# Designing a minibinder for a DUF1307 protein

The target is a DUF1307 domain-containing protein from Erysipelotrichaceae.

Target sequence: MKKLLCSALILLCLSGCGSDKKEEPQKTTKCTMEQKSGDITFTTTQDITYAGDVVKSQKQTVSATLDKDDKDMQKKVEATIKENKEKYKDMKGISYEAGIDKNNLYTEVITFDFSKVSATDYGKVTNQKLEGDKLEIDYNQSISNLKKQKFTCN

Starting binder sequence: MSKKKKKSKLKFLLSTASQFEIFLLIAQLRLAKYPEDSKSEDAQELRSFIKQLKEQREEQQQQQQQ

Structure prediction before any mutation:
């Protein structure tokens, strides 16, 4: 592959521009849904980054107000947080944070970096049977599906 | 729709199914405060809500079968 260097114009991709240079700009879409039953309010937000037709990352934020007088519920929610921290701790491309604040607000944030996360791990977290290492997620079909789930996007 | 054939290479949809784990836990714990056969409107609404959450979760899982 040594050719005339005047073909340095060919320095293009083969010289391995290993920097994180991206040719298509990343964009973000925010989708939100609220579900209520009695005094229960569940809120979910999806912050989605994409480039072209491909989703690059997903950040899911969940919140729910817990009963301030229900210590058993608080204990069981905290046990679930502990189990999830253990479940996710070694999954590349996935981060998990959750807690209950002093006003009994449960908040959970899960992030997915689709350049790093495997289909197998994504399936475990999303309770789906997925196989393989690579995970390519279509942006437009995903947004259409979120709207069918009653998310409001943008 | 502008994007017509690239979908043959993009096999997966973004999933929201992970949200249901905690939602179902909280809703089920709220329902557990009622007698199992309670006919109160609050208990019946909670049962319907839990059923809806389970259906939403199942639909998400099926969407990945394309």
């Amino acid at each position: 592959m040594k050719k005339l260097l005047c073909s340095a114009l060919i320095l293009l991709c083969l010289s391995g521009c290993g920097s994180d240079k991206k040719e298509e700009p990343q964009k973000t879409t925010k989708c939100t849904m609220e579900q209520k039953s009695g005094d229960i309010t569940f809120t979910t937000t999806q912050d989605i980054t994409y480039a072209g037709d491909v989703v690059k990352s997903q950040k899911q934020t969940v919140s729910a107000t817990l009963d301030k007088d229900d210590k058993d519920m608080q204990k069981k929610v905290e046990a679930t947080i502990k189990e999830n921290k253990e479940k996710y701790k070694d999954m590349k491309g996935i981060s998990y944070e959750a807690g209950i604040d002093k006003n009994n607000l449960y908040t959970e944030v899960i992030t997915f970096d689709f350049s790093k996360v495997s289909a197998t791990d994504y399936g475990k977290v999303t309770n789906q049977k997925l196989e393989g290492d690579k995970l390519e997620i279509d942006y437009n079909q995903s947004i259409s599906n979120l709207k069918k789930q009653k998310f409001t996007c943008n | 729709m502008s994007k017509k054939k690239k979908k043959s290479k993009l096999k997966f949809l973004l999933s929201t199914a992970s949200q249901f784990e905690i939602f179902l836990l909280i809703a089920q714990l709220r329902l557990a405060k009622y007698p199992e056969d309670s006919k109160s409107e609050d208990a019946q609404e909670l049962r319907s809500f839990i059923k809806q959450l389970k259906e939403q979760r199942e639909e998400q899982q099926q969407q990945q079968q394309q």

All structures and outcomes here are computed predictions, and none has been tested by experiment.

## The binder's loop and its neighboring segments

Problem: Binder S15, in a loop, lies against target Y122 and T126 and hydrogen-bonds to Q128, while its backbone bonds to Q58 and Y122. What does the replacement S15L do?

Solution: It is predicted to strengthen binding, and the mutant becomes the incumbent, the design on which new replacements are made. The leucine meets target F151 instead. Binder L13 gains contact with target L146, and binder K6 and K7 with target K134 and E136. Leucine probably favors a more hydrophobic setting, reseating the surrounding chain.

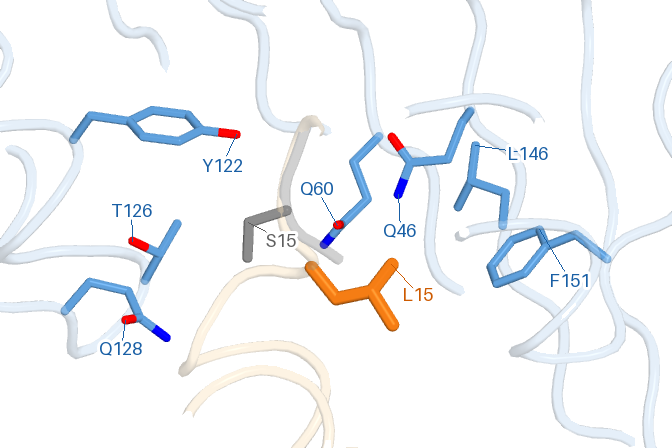
S15L is shown with the old side chain in gray, the new one in orange, and target residues including Y122, T126 and F151 in blue. The close-ups each come from a single predicted structure, whose polar contacts are dashed; a bond that most other predictions lack is treated as absent in the text.

Problem: Binder K9 rests on target E136, binder Q56 grazes target Q149, and binder Q63 grazes target N145 and K148. How do K9R, Q56L and Q63N fare together?

Solution: The mutant is computed to be neutral, so the incumbent stays. Binder R9 forms a salt bridge with target E136, the leucine leans on target Q149, and the asparagine has no lasting partner. These contacts may be too exposed to add much.

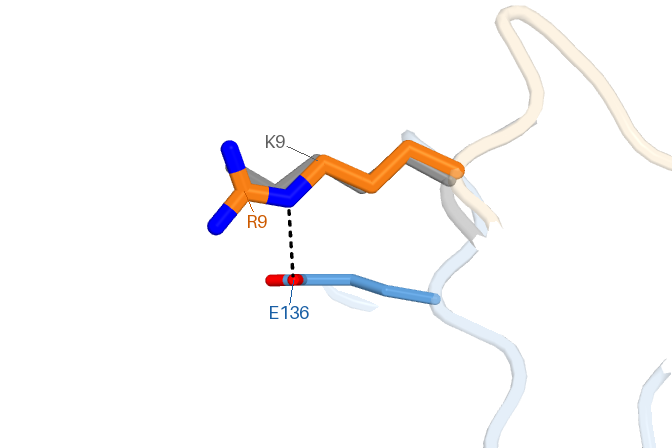
K9R is shown with target E136.

Problem: Binder A17 shares a backbone hydrogen bond with target V125. Binder I22 sits against target V77, T80 and Y106, and binder D42 against target G38. What follows from A17Q, I22M and D42K?

Solution: The combination is computed to be favorable, and all three replacements join the incumbent. Binder Q17 and M22 keep the old partners, while K42 adds a salt bridge to target D39. Elsewhere, binder Q52 gains a hydrogen bond to target Q35, though binder Q19 loses its bond to target T44. Reversing the charge beside an aspartate plausibly helps, but no replacement can be credited alone.

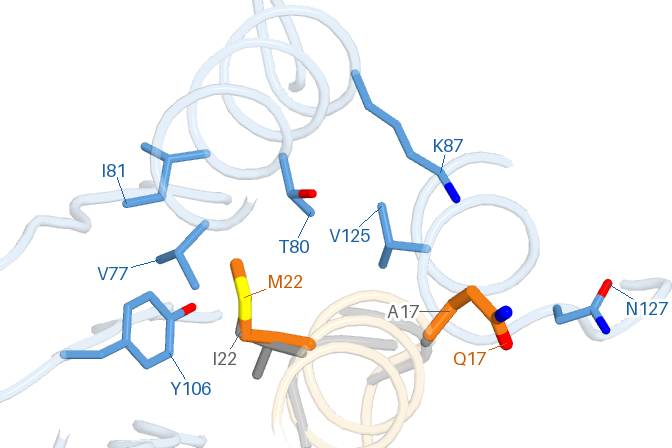
I22M and A17Q are shown with target residues including V77, T80, Y106 and V125.

Problem: Binder S18, early in the first helix, hydrogen-bonds to target Y88 and E108. What is the effect of S18I?

Solution: Predicted binding weakens, and serine stays. Isoleucine touches target N84, Y88, Y96 and E108, but its side chain cannot form hydrogen bonds. It likely covers polar groups without replacing the partner they have lost.

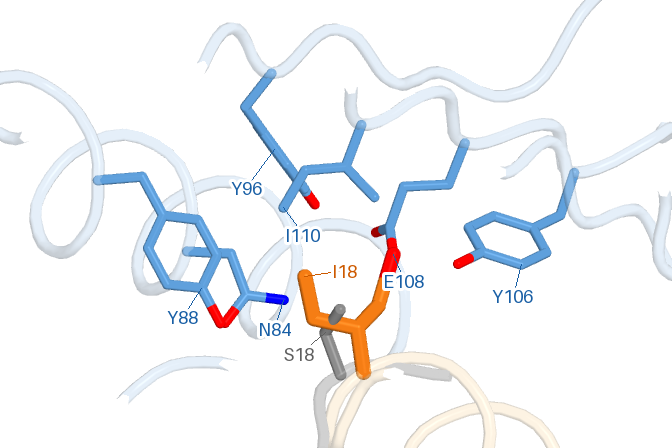
S18I is shown among target residues including N84, Y88, Y96 and E108.

## The binder's ends, strand and second helix

Problem: Near the C-terminus, binder Q64 lies against target Q128. How does Q64T compare?

Solution: Predicted binding is essentially unchanged, and the incumbent stands. Threonine keeps the contact and adds a hydrogen bond to target Q128, perhaps merely displacing a bond to water.

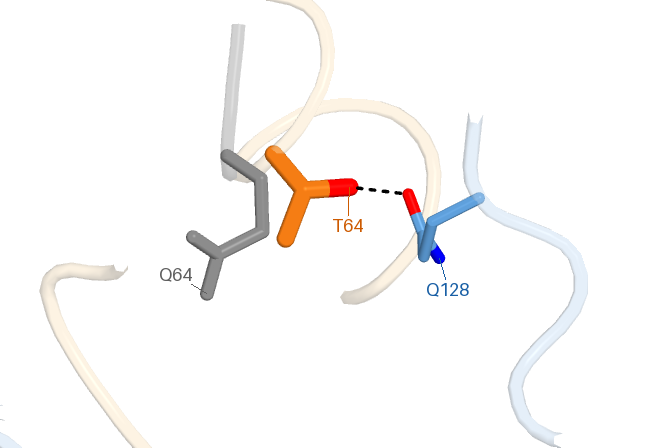
Q64T is shown beside target Q128.

Problem: Near the N-terminus, binder K5 only brushes target D133. What happens with the charge reversal K5D?

Solution: The computed effect is neutral, so lysine stays. Aspartate finds no stable partner, and binder K6 loses its backbone bonds to target D133 and K134. This end of the strand pairing seems dispensable.

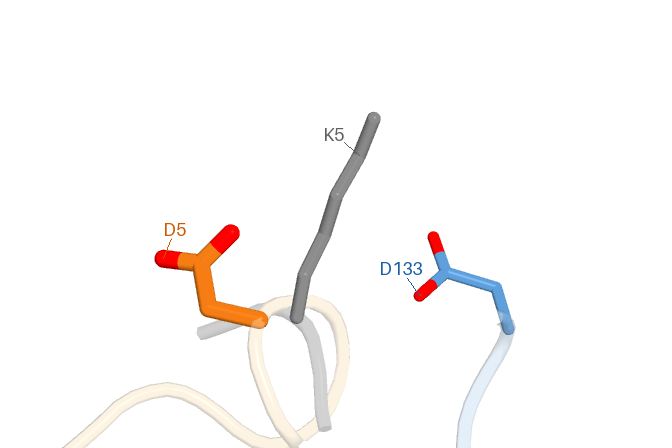
K5D is shown with target D133.

Problem: In the strand, binder L10 nestles among target Y122, L130, L135 and I137, with backbone bonds to E136 and D138. In the second helix, binder E45 touches target S37 and bonds to the G38 backbone, while binder F49 covers target Q35, S37 and F42. What do L10V, E45T and F49I do?

Solution: Together they are predicted to weaken binding and are discarded. Valine loses target Y122, I137 and the D138 bond, threonine loses the bond to target G38, and isoleucine loses target S37. The smaller side chains probably fill their sites less well, though their individual costs cannot be separated.

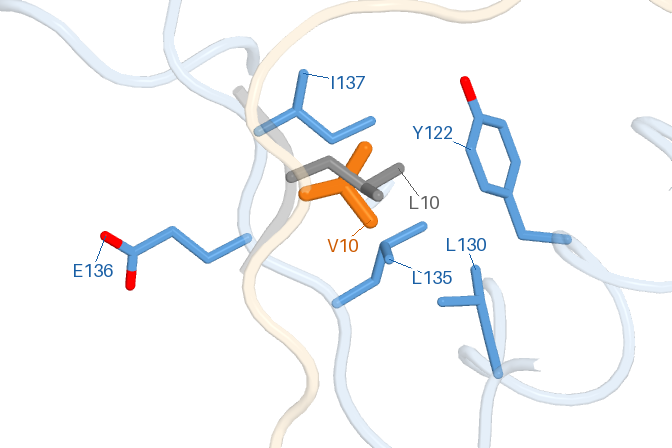
L10V is shown with target Y122, L130, L135, E136 and I137.

Problem: Binder S8 pairs its backbone with target K134 and E136, and its hydroxyl bonds to the target E131 backbone. What comes of S8A?

Solution: It is computed to be neutral and is not kept. Alanine gives up the hydroxyl bond but preserves the backbone pairing, which is likely what matters more here.

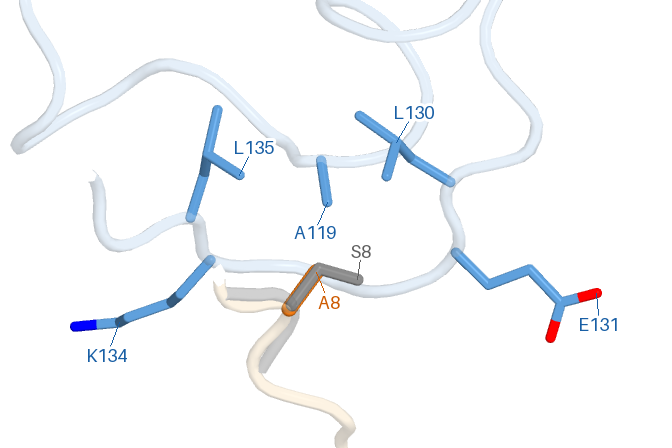
S8A is shown with target residues including E131, K134 and L135.

## The loop before the first helix

Problem: Binder K11 skims target D138, Q141 and S142, and binder F12 rests on target S142 and N145. Binder L14 touches target Y122, T126 and Q128, with backbone bonds to Q58 and Y122. How do K11F, F12L and L14S fare?

Solution: Predicted binding holds level, leaving the incumbent in place. The phenylalanine takes up target L130 and L135 and the backbone pairing with E136 and D138, formerly partners of binder L10. The new leucine meets target Q141 and N145, and serine keeps the backbone bonds while hydrogen-bonding to target Q128. The chain appears to slide, trading one hydrophobic anchor for another.

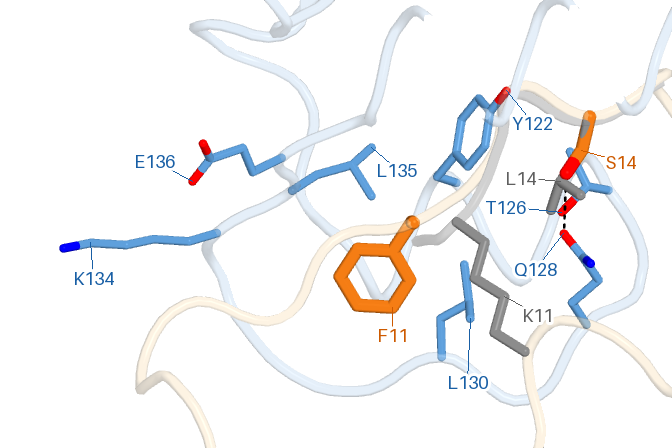
L14S and K11F are shown with target residues including Y122, Q128, L130 and L135.

Problem: Binder T16 hydrogen-bonds to target Q60 through both backbone and side chain, and fits against target I110 and F112. What does T16W do?

Solution: This replacement is computed to be strongly unfavorable, and threonine stays. Tryptophan contacts target Q60, E108, I110 and V125, but the hydrogen bonds to Q60 vanish, as does the bond from binder S18 to target Y88. The large ring probably overfills a tight site and disturbs its polar network.

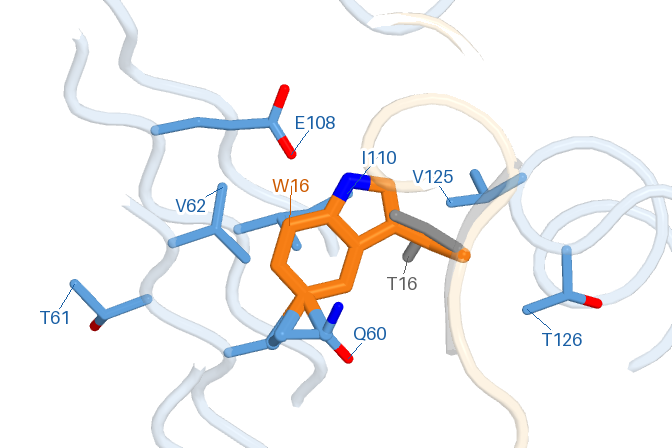
T16W is shown among target residues including Q60, E108, I110 and V125.

## The tail of the second helix

Problem: Binder Q60 makes glancing contact with target T126 and Q128. What is the result of Q60M?

Solution: No appreciable change in binding is predicted, and the incumbent remains. Methionine only grazes target Q128, so it presumably buries little hydrophobic surface.

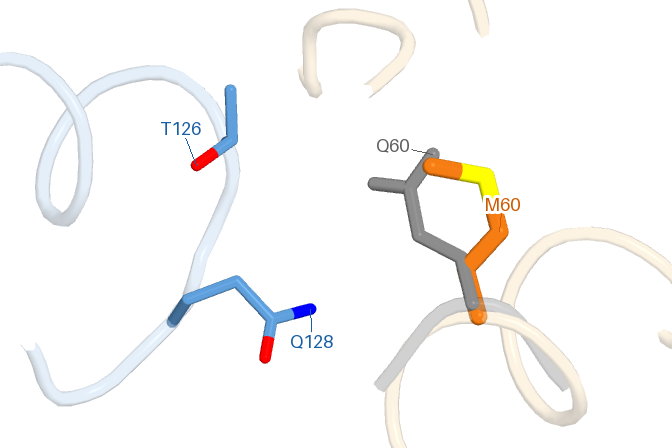
Binder replacement Q60M is shown with target T126 and Q128.

Problem: Binder Q61 lightly touches target N127 and Q128. How does Q61A compare?

Solution: The mutant is computed to be neutral and is set aside. Alanine still brushes target Q128, and the glutamine apparently contributes little.

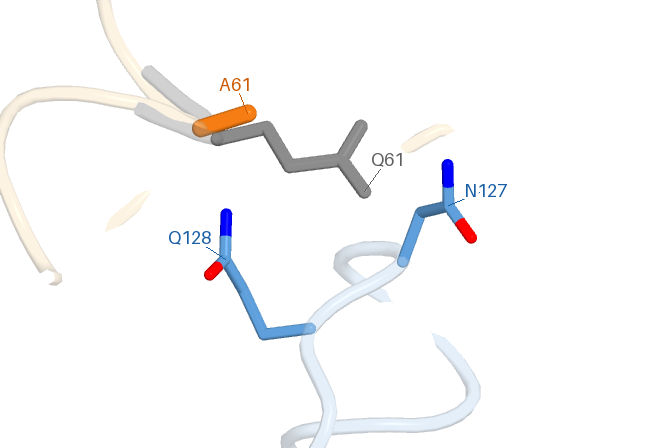
Q61A is shown with target N127 and Q128.

## Along the target from Y122 to D138

Problem: Binder L14 lies on target Y122, T126 and Q128, its backbone bonded to Q58 and Y122. What follows from L14E?

Solution: Predicted binding stays about the same, so leucine is retained. Glutamate keeps the backbone bonds, touches target T126 and hydrogen-bonds to Q128. The site seems open and polar enough to accept a charge.

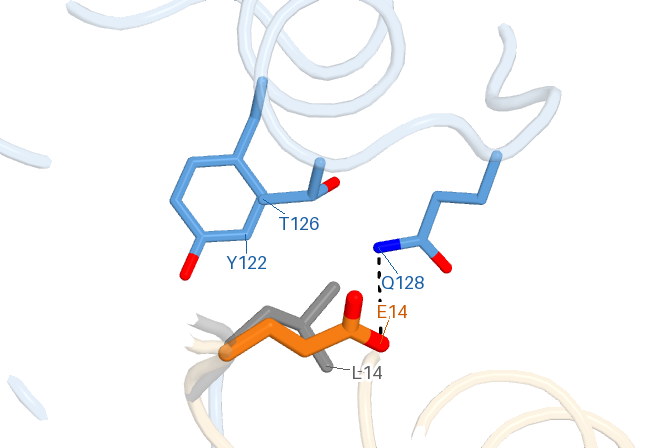
L14E is shown with target Y122, T126 and Q128.

Problem: Binder K7 lies across target K134 and E136, forming a salt bridge with the latter. What happens with K7H?

Solution: The replacement is computed to be neutral and is not adopted. Histidine touches only target K134, suggesting that the salt bridge is worth little, as is common for ion pairs exposed to water.

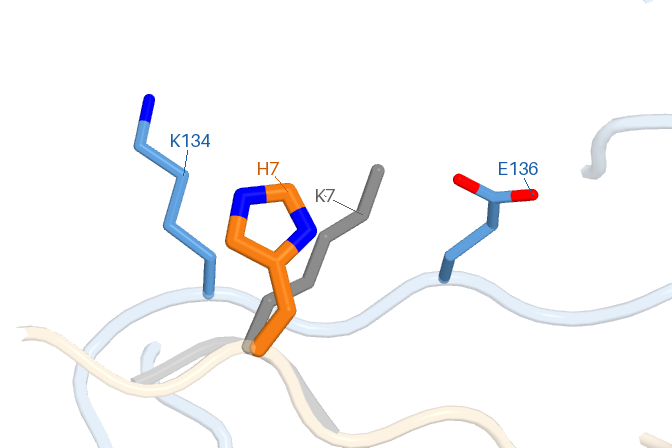
K7H is shown with target K134 and E136.

Problem: Binder K5 grazes target D133, and binder F49 covers target Q35, S37 and F42. Binder L14 touches target Y122, T126 and Q128 and bonds through its backbone to Q58 and Y122. What do K5D, L14P and F49Y do together?

Solution: They leave predicted binding much as it is, and the incumbent holds. Aspartate has no steady partner, and tyrosine keeps the phenylalanine's contacts. Proline, which lacks a backbone NH, covers the same surface as leucine without the backbone bonds. The contacts do not clearly explain why that loss is tolerated.

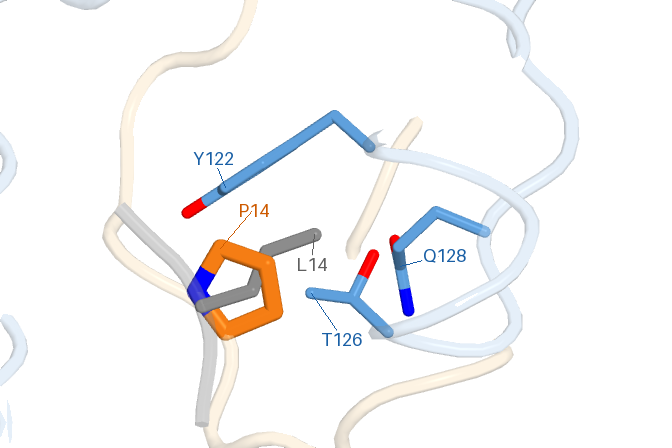
L14P is shown with target Y122, T126 and Q128.

Problem: Binder S8 hydrogen-bonds to the target E131 backbone and pairs with target K134 and E136. How does S8Q fare?

Solution: Its computed effect is neutral, so serine stays. Glutamine loses the bond to target E131 but reaches A119, L130 and L135. The backbone pairing survives, as with alanine, which may explain the tolerance.

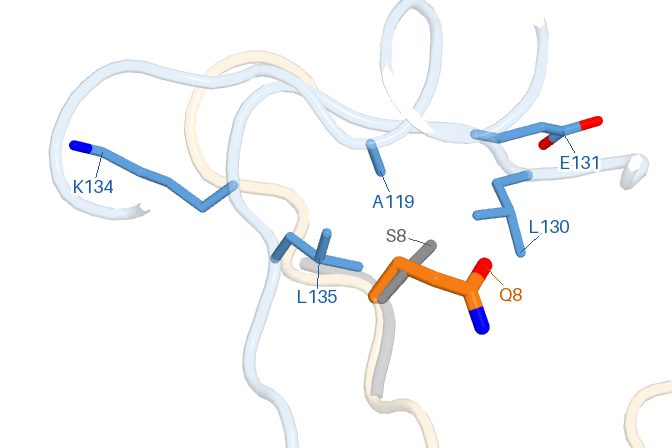
S8Q is shown with target residues including A119, L130 and L135.

Problem: Binder L10 sits among target Y122, L130, L135 and I137 and pairs with E136 and D138. Binder Q19 touches target V62, and binder M22 touches target V77, T80 and Y106. What comes of L10R, Q19L and M22Q?

Solution: The set is computed to be neutral and is not carried forward. Arginine leaves the hydrophobic patch for salt bridges with target E136 and D138, while binder K11 moves onto target L130 and L135. The new leucine adds target T44, and glutamine keeps the methionine's partners while bonding to the target V77 backbone. These gains may offset the lost anchor.

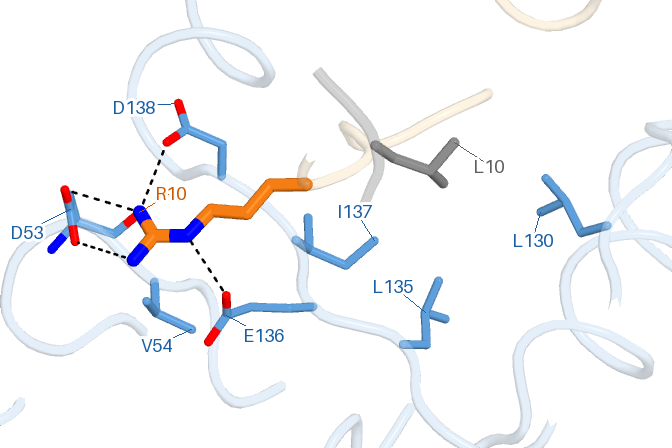
L10R is shown with target residues including D53, L135, E136 and D138.

Problem: Binder K7 touches target K134 and forms a salt bridge with E136. Binder S8 bonds to the backbones of target E131, K134 and E136, and binder K9 rests on target E136. What is the effect of K7H, S8W and K9H?

Solution: Binding is predicted to be about equal, and the incumbent stays. The salt bridge goes, though the histidines still touch target K134 and E136. Tryptophan preserves the hydrogen bonds and adds target A119 and L130. Again, backbone pairing appears to matter more than side-chain identity.

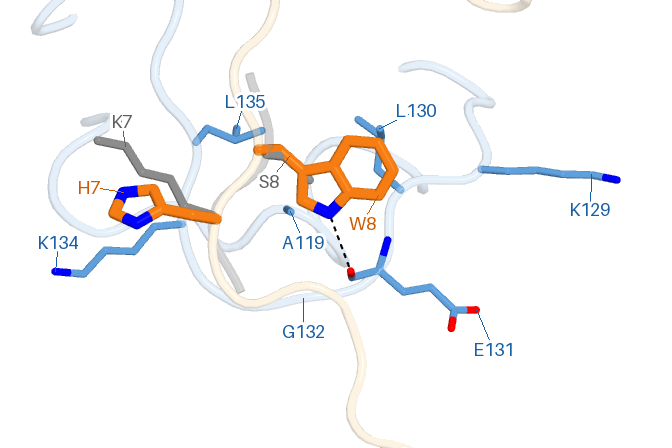
S8W and K7H are shown with target residues including A119, L130, E131 and K134.

## The whole interface

The best design carries S15L, A17Q, I22M and D42K. It is computed to be far more favorable than the start, with a confidently predicted interface.

Final binder sequence: MSKKKKKSKLKFLLLTQSQFEMFLLIAQLRLAKYPEDSKSEKAQELRSFIKQLKEQREEQQQQQQQ

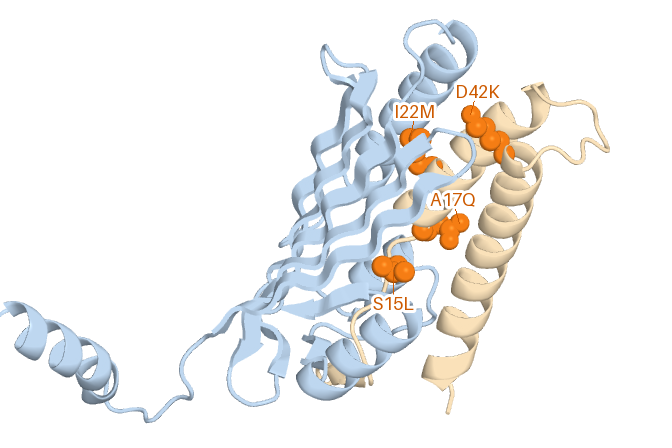
The final complex is shown with the target in pale blue, the binder in pale orange, and side chains that differ from the start as orange spheres.

The predictions favor a binder strand paired with target K134 to D138. Binder positions 7 to 9 accept varied side chains, while L10 covers the hydrophobic patch around target L130 and L135, a role that position 11 can take over.

In the loop, they favor leucine over serine at binder position 15. The benefit may be indirect: L15 has no steady contact in the final model, and binder L13 and L14 occupy the sites first held by positions 14 and 15. L13 supplies a hydrophobic side chain to target I48, I137 and L146, whereas binder position 14 is permissive. The clearest preference is for small hydroxyl-bearing residues at binder T16 and S18, facing target Q60, Y88 and E108.

Along the helices, the favored design sets hydrophobic binder M22, F23, L25, I26 and L29 against the target surface around F42, V62, M73 and V77. It also places an aromatic ring at binder position 49 beside target F42, binder E45 beside target G38, and positive binder K42 near target D39, although these positions are varied only in combinations.

The predictions argue against bulky hydrophobic residues at binder positions 16 and 18, and against shrinking positions 10, 45 and 49 together. Replacements at the lightly engaged ends of the binder bring no predicted gain.